Editing a minibinder against ribonuclease VapC

The starting design is a 92-residue minibinder that rests its third and fourth helices against a mostly helical face of ribonuclease VapC from Pseudomonadota. All structures and binding effects here are computed, not measured.

Target: MAVLYLLDTNMVIYLQRGVPSVLQRLIAAGRQRVALPSLVVAELAYGVEKSTHQARNRQRLEQFLREIAVLPWTHQAMWHYAKHCHALRQKGQPIGQMDLLIASQALALDAVLVTNNTREFERIDGLKLENWAA

Starting binder: MSEEDDDFKEVLRKFDEYEPNLDNEDDSPEELEKFLLEIGSLIKNEEIREELLALLRWYYSMFGGFLDPKEAFKVMRQVIKAYREYRKKNGR

Computed backbone of the complex, before any changes:
């Protein structure tokens, strides 16, 4: 019944910076309905690993992850991944593998994927998309 | 409607008067909590007050360590403004 929203990495950064449109959409959606794909967390963790202040940034990421749900990629997404990977390759419109994994999770959860990269993701039939930065 | 919006105006005015201590090590959780309770007391409707304070605490818990105190308060001010606009669209 309630809509689930999955944020991509850029939306997390915009939320951190207090971008007004992202804040407004998050408040309207309800913070309990917002979650991160585990693959997005992996991208955030890589950012920490690249950073000048690794120990401090690790602590900050760990604190952030206590306050927002992280949803694992599960086998429930596998046939969504396989179906759309094959379909897009047949159309000559391949998509990045990380993006497709994130999208397949959103499809399996019947969730809205929140991203500013709508041109990439709109190639995936049936994927619900919103751009909270627009 | 206008009484509720007047409460938010007063909260934002109080926020503009507050000067967070620039000494990074002196910003205690107790000082933040005291300030949040003070601004919350300006919201007459208990349900609205509790929701706003929960949202501010949640935001600060997520990102307070990433920002210096001035930047954190600037963003918290944006959270208040966004919640006010949400209430205008969806208020009773």
């Amino acid at each position: 019944m309630a809509v689930l929203y999955l944020l991509d990495t850029n939306m997390v950064i915009y939320l951190q910076r207090g971008v007004p449109s992202v804040l407004q959409r998050l408040i309207a959606a309800g913070r309990q309905r917002v979650a991160l794909p585990s693959l997005v967390v992996a991208e955030l963790a890589y950012g920490v690993e690249k950073s000048t202040h690794q120990a401090r940034n690790r602590q900050r990421l760990e604190q952030f992850l206590r306050e927002i749900a992280v949803l694992p990629w599960t086998h429930q997404a596998m046939w969504h991944y396989a179906k759309h990977c094959h379909a897009l390759r047949q159309k000559g419109q391949p998509i990045g593998q990380m993006d497709l994994l994130i999208a397949s999770q959103a499809l399996a959860l019947d969730a809205v994927l929140v991203t500013n990269n709508t041109r990439e993701f709109e190639r995936i039939d049936g994927l619900k998309l919103e751009n909270w930065a627009a | 409607m206008s009484e509720e919006d007047d409460d938010f105006k007063e909260v934002l005015r109080k926020f503009d008067e507050y000067e967070p201590n620039l000494d990074n090590e002196d910003d205690s959780p107790e000082e933040l909590e005291k300030f949040l309770l003070e601004i919350g007391s300006l919201i007459k409707n208990e349900e609205i007050r509790e929701e706003l304070l929960a949202l501010l605490r949640w935001y600060y818990s997520m990102f307070g360590g990433f920002l210096d105190p001035k930047e954190a308060f600037k963003v918290m001010r944006q959270v208040i403004k966004a919640y006010r606009e949400y209430r205008k669209k969806n208020g009773r």

On binder helix 3, Trp58, Tyr59, Met62 and Phe63 cover a patch that includes target Leu15, Gln16, Leu26, Phe64 and Glu67. On helix 4, Val79, Ala82, Tyr83 and Tyr86 lie along target Leu23, Gln24, Ile27 and Ala28. Each variant is made from, and compared with, the best binder so far: the incumbent.

1. Binder Trp58 contacts target Leu26 and Arg31 and hydrogen-bonds to the Glu67 backbone, while binder Gly65 bonds through its backbone to target Arg60. How would W58Y with G65P change engagement with the target? Result: Predicted engagement weakens greatly. Tyr58 loses Leu26 and the hydrogen bond, and Pro65 trades its Arg60 bond for contact with target Gln63. Either loss could contribute.

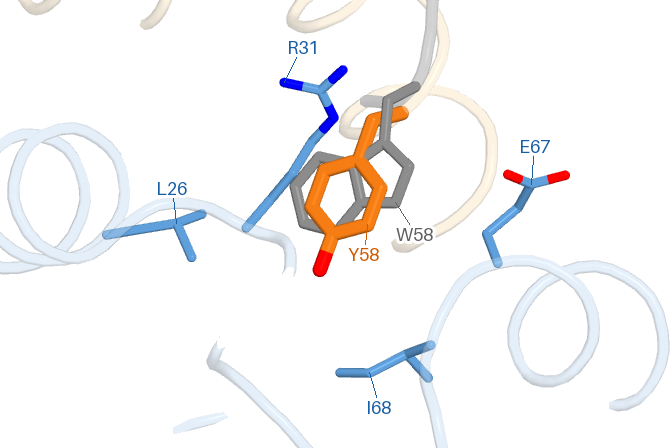
W58Y near target Leu26, Arg31 and Glu67, with the old side chain gray, the new one orange and target residues blue. Each close-up shows one of several predicted models, with close polar atoms joined by dashes; some don't hold up in repeat predictions, and the text doesn't count them.

2. Binder Tyr59 rests against target Leu15 and hydrogen-bonds to the backbones of Leu15 and Gln16. Would Y59I make the design bind any differently? Result: Yes, more weakly, by prediction. Ile59 only grazes target Leu26, although binder Met62 picks up Leu15. Isoleucine's shorter reach and lack of a side-chain hydrogen-bond donor probably explain the drop.

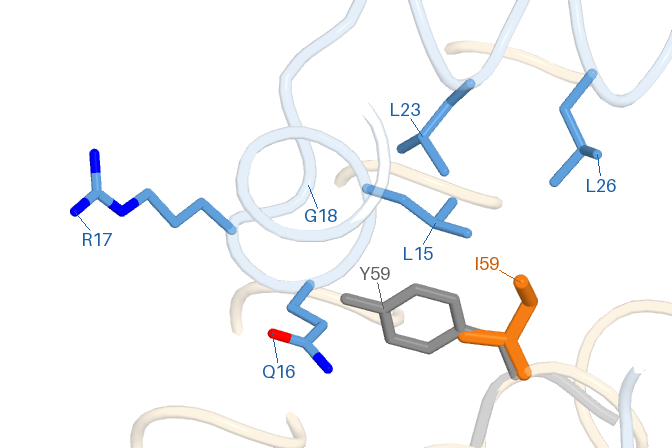
Y59I beside target Leu15, Gln16 and Leu26.

3. Y59W replaces the same tyrosine, and V75I enlarges a binder valine that skims target Gln16, Arg17 and Gly18. Where does this variant stand? Result: Ahead in predicted binding, so it becomes the incumbent. Trp59 keeps the bond to the target Leu15 backbone, though not to Gln16, and Ile75 settles against Arg17. The indole NH plausibly stands in for the hydroxyl while isoleucine adds reach, but neither edit can be credited alone.

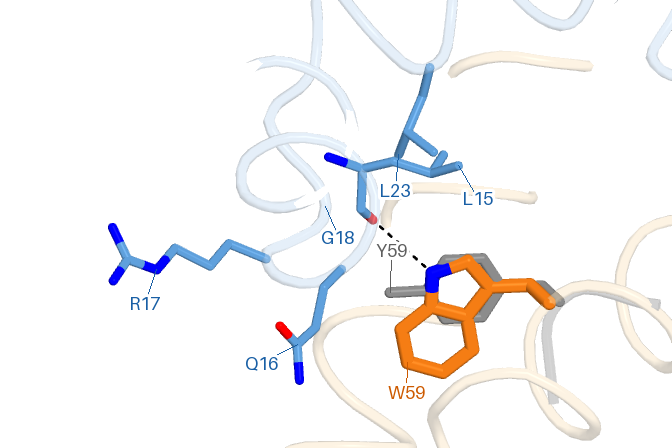
Y59W beside target Leu15, Gln16 and Leu23.

4. Binder Trp59 now supplies the hydrogen bond to target Leu15. Does W59Q reduce the binder's hold? Result: Yes, the modelled hold is much reduced. Gln59 loses the bond and only brushes target Leu15 and Leu23. Glutamine can donate hydrogen bonds too, so the site seems to need its donor on a large, rigid ring.

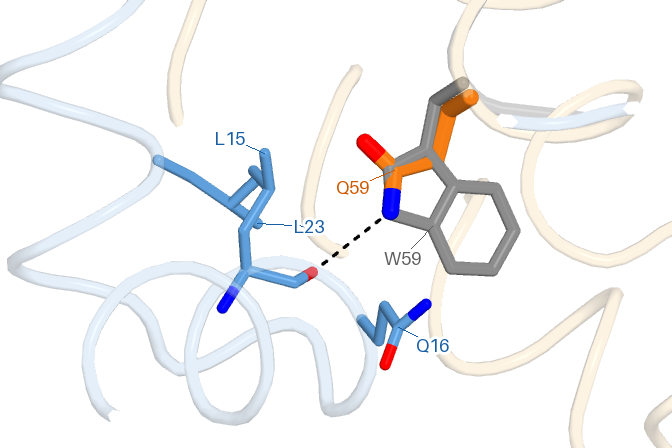
W59Q with target Leu15, Gln16 and Leu23.

5. W59F keeps an aromatic ring but removes the donor that bonds to target Leu15. Should it be a priority to make? Result: No, predicted binding falls. Phe59 contacts target Leu15, Leu23 and Leu26, while binder Phe63 loses target Phe64. The added packing, including some by binder Trp58 and Ile75, apparently cannot make up for these losses.

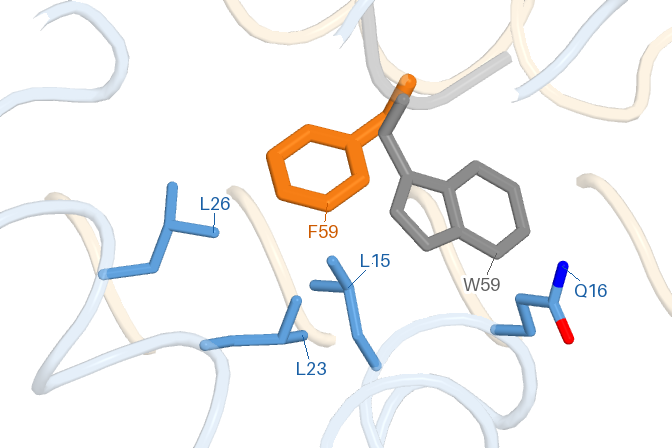
W59F among target Leu15, Leu23 and Leu26.

6. Binder Tyr86, on helix 4, lies against target Ile27 and Ala28. Up, down or flat: how does Y86M affect binding? Result: Down, in the prediction. Met86 touches the same residues, so the contacts do not explain the drop. A flat ring may simply cover this nonpolar spot better than a flexible chain.

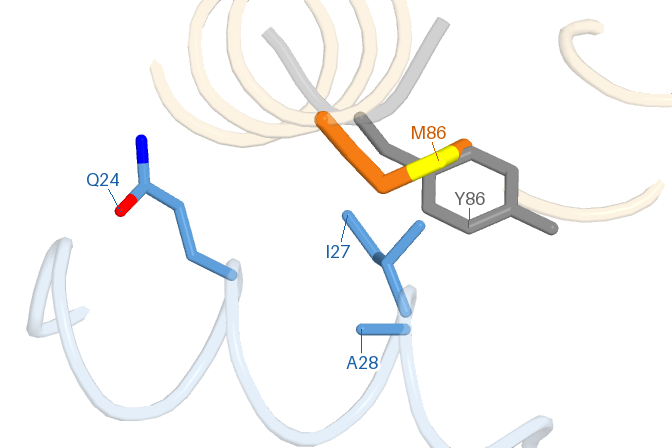
Y86M beside target Gln24, Ile27 and Ala28.

7. Binder Met62 sits against target Phe64 and Glu67. How would M62L change engagement? Result: Computed engagement strengthens, and M62L joins Y59W and V75I in the incumbent. Leu62 keeps both partners and adds target Ile68, suggesting that its branched tip fits this hydrophobic patch better. Elsewhere, binder Glu25 gains packing and a salt bridge with target Arg56, and binder Trp59 meets target Gln16.

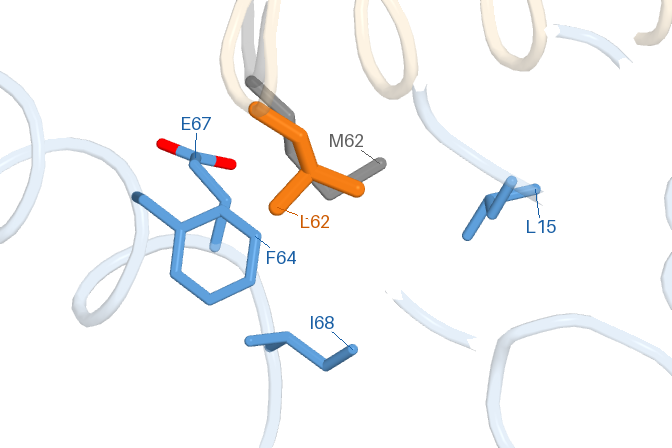
M62L among target Leu15, Phe64, Glu67 and Ile68.

8. Binder Ile75 leans on target Arg17, and binder Tyr86 on target Ile27 and Ala28. Would I75K with Y86H bind any differently? Result: Yes, it is predicted to bind far more weakly. Lys75 adds a bond to the Arg17 backbone, but His86 loses Ala28 and binder Trp59 loses its bond to target Leu15. Those losses, or a positive charge beside arginine, could be responsible.

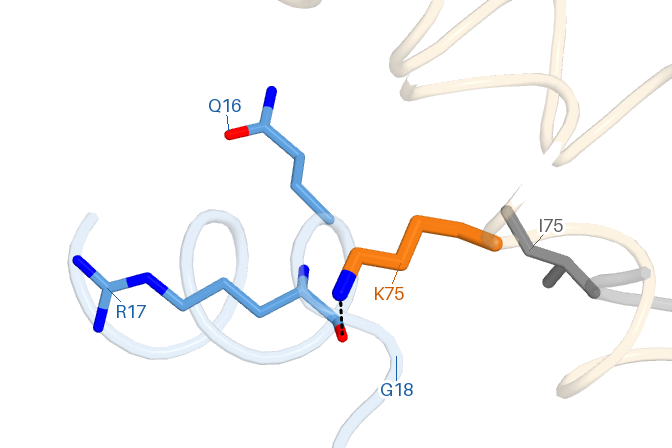
I75K next to target Gln16, Arg17 and Gly18.

9. Binder Ala54 and Glu85 scarcely reach target Arg31 and Gln24, respectively. Where does A54E with E85I stand against the incumbent? Result: Behind in predicted binding. Glu54 forms a salt bridge with Arg31 and Ile85 meets Gln24, but binder Glu25 parts from target Arg56. The new contacts may be worth less than the old, though the edits' effects cannot be separated.

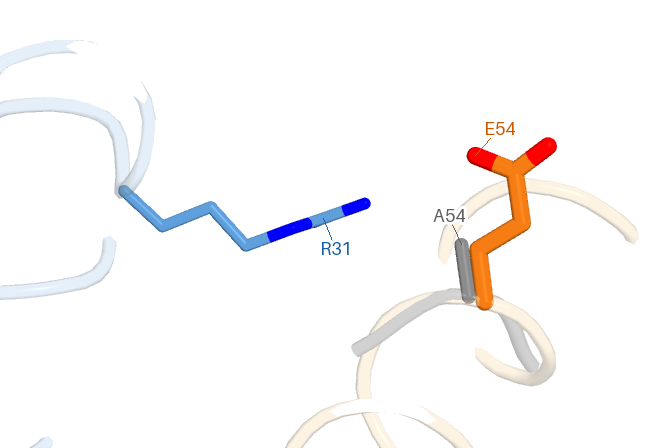
A54E with target Arg31.

10. Binder Gly65 bonds to target Arg60, and binder Ile75 touches target Arg17. Does G65L with I75E reduce the hold? Result: Yes, the predicted hold drops sharply. The binder shifts position, and Leu65 meets target Gln16 and Leu61, its backbone bonding to Gln16 instead of Arg60. Glu75 makes only glancing contact, and the bridge to target Arg56 disappears. Leucine's bulk may force a poorer seating.

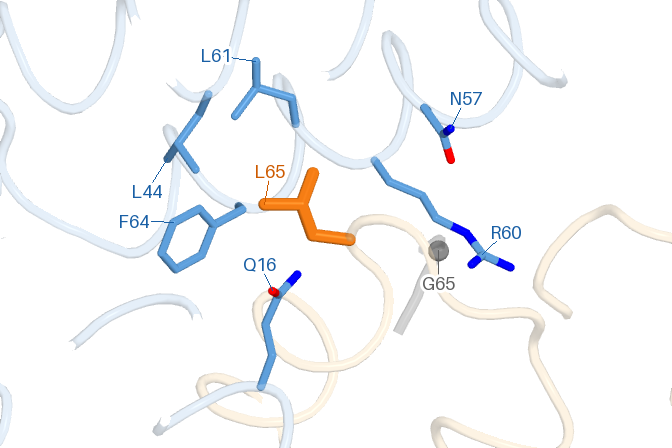
G65L near target Gln16, Arg60 and Leu61, with the old binder laid onto the new pose.

11. G65P, this time alone, replaces the binder glycine that bonds to target Arg60. Does it deserve priority? Result: No, binding is expected to fall. Pro65 has no lasting target contact and the bridge to target Arg56 goes, although binder Phe66 gains target Gln63. As with leucine, a side chain here may disturb the backbone geometry that Arg60 needs.

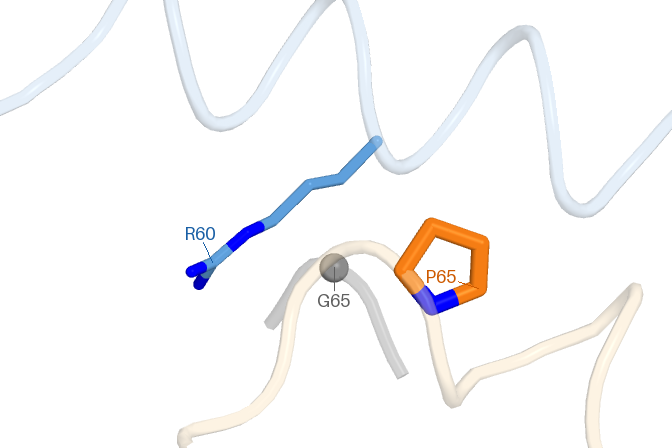
G65P with target Arg60.

12. Binder Phe63 nestles among target Val12, Leu15, Gln16 and Phe64, while binder Ile75 meets target Arg17. Do F63L and I75S send binding up, down or leave it flat? Result: Far down, as modelled. Leu63 retains only Gln16, and Ser75 makes no stable contact. The hydrogen bond to Leu15 and the bridge to target Arg56 also go. Shrinking both side chains probably leaves the interface underfilled.

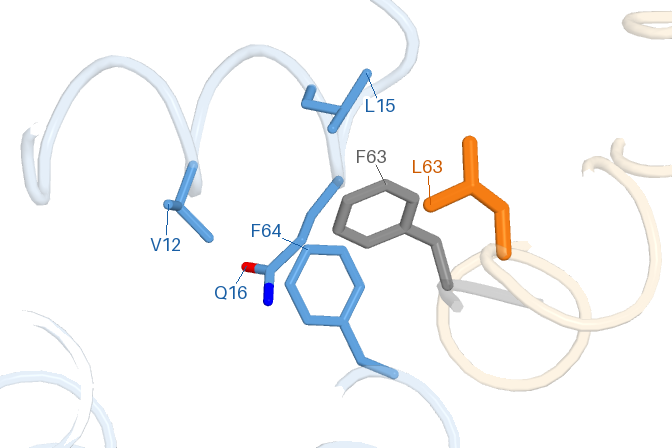
F63L among target Val12, Leu15, Gln16 and Phe64.

13. Binder Gly40, in helix 2, has no consistent contact with the target. How would G40A change engagement? Result: Predicted engagement weakens greatly. Ala40 also stays clear of the target, yet binder Glu25 and Gly65 lose their links to target Arg56 and Arg60. The effect looks indirect, perhaps because the added methyl disturbs packing between the binder's own helices.

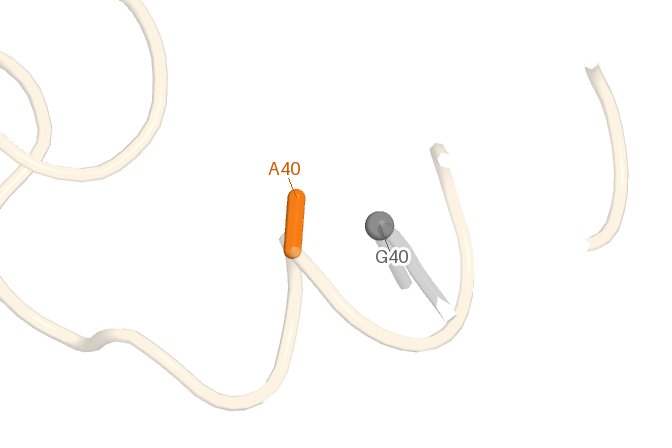
G40A, with no target residue near enough to be drawn.

14. Binder Ala54 only skims target Arg31. Would A54D bind any differently from the incumbent? Result: Yes, far more weakly, by prediction. Asp54 bonds to Arg31 through its backbone, but binder Glu25 loses target Arg56 and binder Phe63 loses target Val12. Alanine favors helices more than glutamate and much more than aspartate, which may help explain both outcomes at this position.

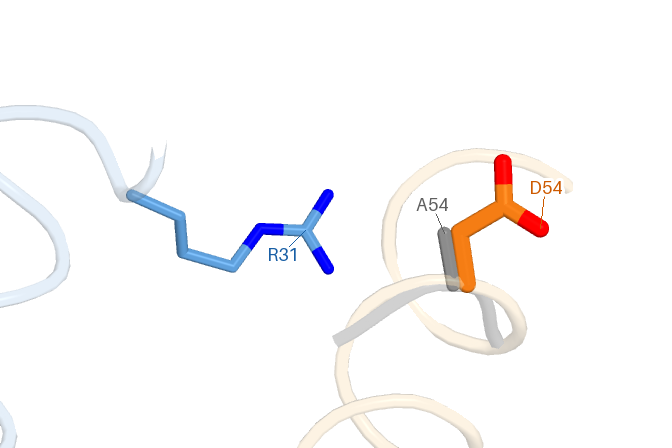
A54D with target Arg31.

15. Binder Glu25 reaches from a loop to target Arg56, and binder Tyr86 covers target Ile27 and Ala28. Where does E25D with Y86M stand? Result: Behind the incumbent in computed binding. Asp25 loses the salt bridge, probably because it is shorter, while Met86 keeps its partners. Y86M was already unfavorable alone, so the cost of E25D is unclear.

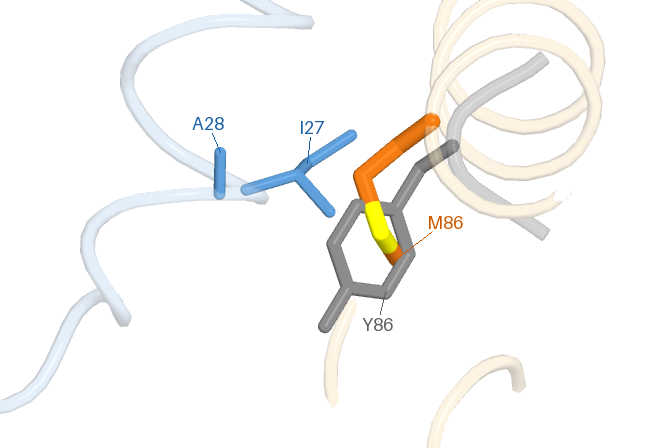
Y86M beside target Ile27 and Ala28.

16. Binder Glu25 pairs with target Arg56, and binder Trp58 spans target Leu26, Arg31 and the Glu67 backbone. Does E25W with W58D reduce the hold? Result: Yes, the predicted hold is greatly reduced. The binder cannot be placed reliably, so no new contacts can be read. Losing the salt bridge and putting a small acid near Glu67 in place of a large ring are both plausible causes.

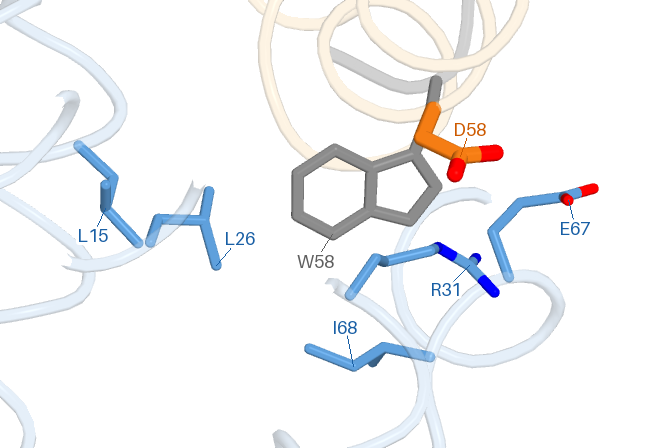
W58D with target Leu26, Arg31 and Glu67.

The best design carries Y59W, M62L and V75I. It is predicted to bind far better than the start, with a confidently modelled interface.

Final binder: MSEEDDDFKEVLRKFDEYEPNLDNEDDSPEELEKFLLEIGSLIKNEEIREELLALLRWWYSLFGGFLDPKEAFKIMRQVIKAYREYRKKNGR

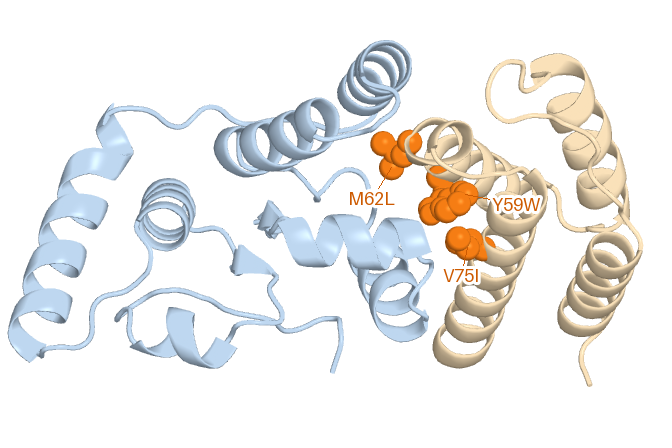
The whole final complex, with the target pale blue, the binder pale orange and side chains that differ from the start as orange spheres.

For this target, the predictions favor large, mostly nonpolar side chains on binder helix 3, some also bonding to the target backbone. Position 59 does best with an aromatic donor facing target Leu15, and binder Trp58 plays a similar part at target Glu67. Binder Leu62 and Phe63 fill the hydrophobic patch around target Phe64, while binder Gly65 presents its backbone to target Arg60. On helix 4, nonpolar Ile75 meets target Arg17, and Val79, Ala82, Tyr83 and Tyr86 cover the stretch from target Leu23 to Ala28. Binder Glu25 adds a salt bridge to target Arg56, though distant edits readily break it.

The predictions argue against removing the ring or donor at binder position 59, replacing Tyr86, giving side chains to Gly40 or Gly65, and placing acids at 54. Smaller residues at 58 and 63 and polar ones at 75 also look unfavorable, although that evidence comes only from paired edits.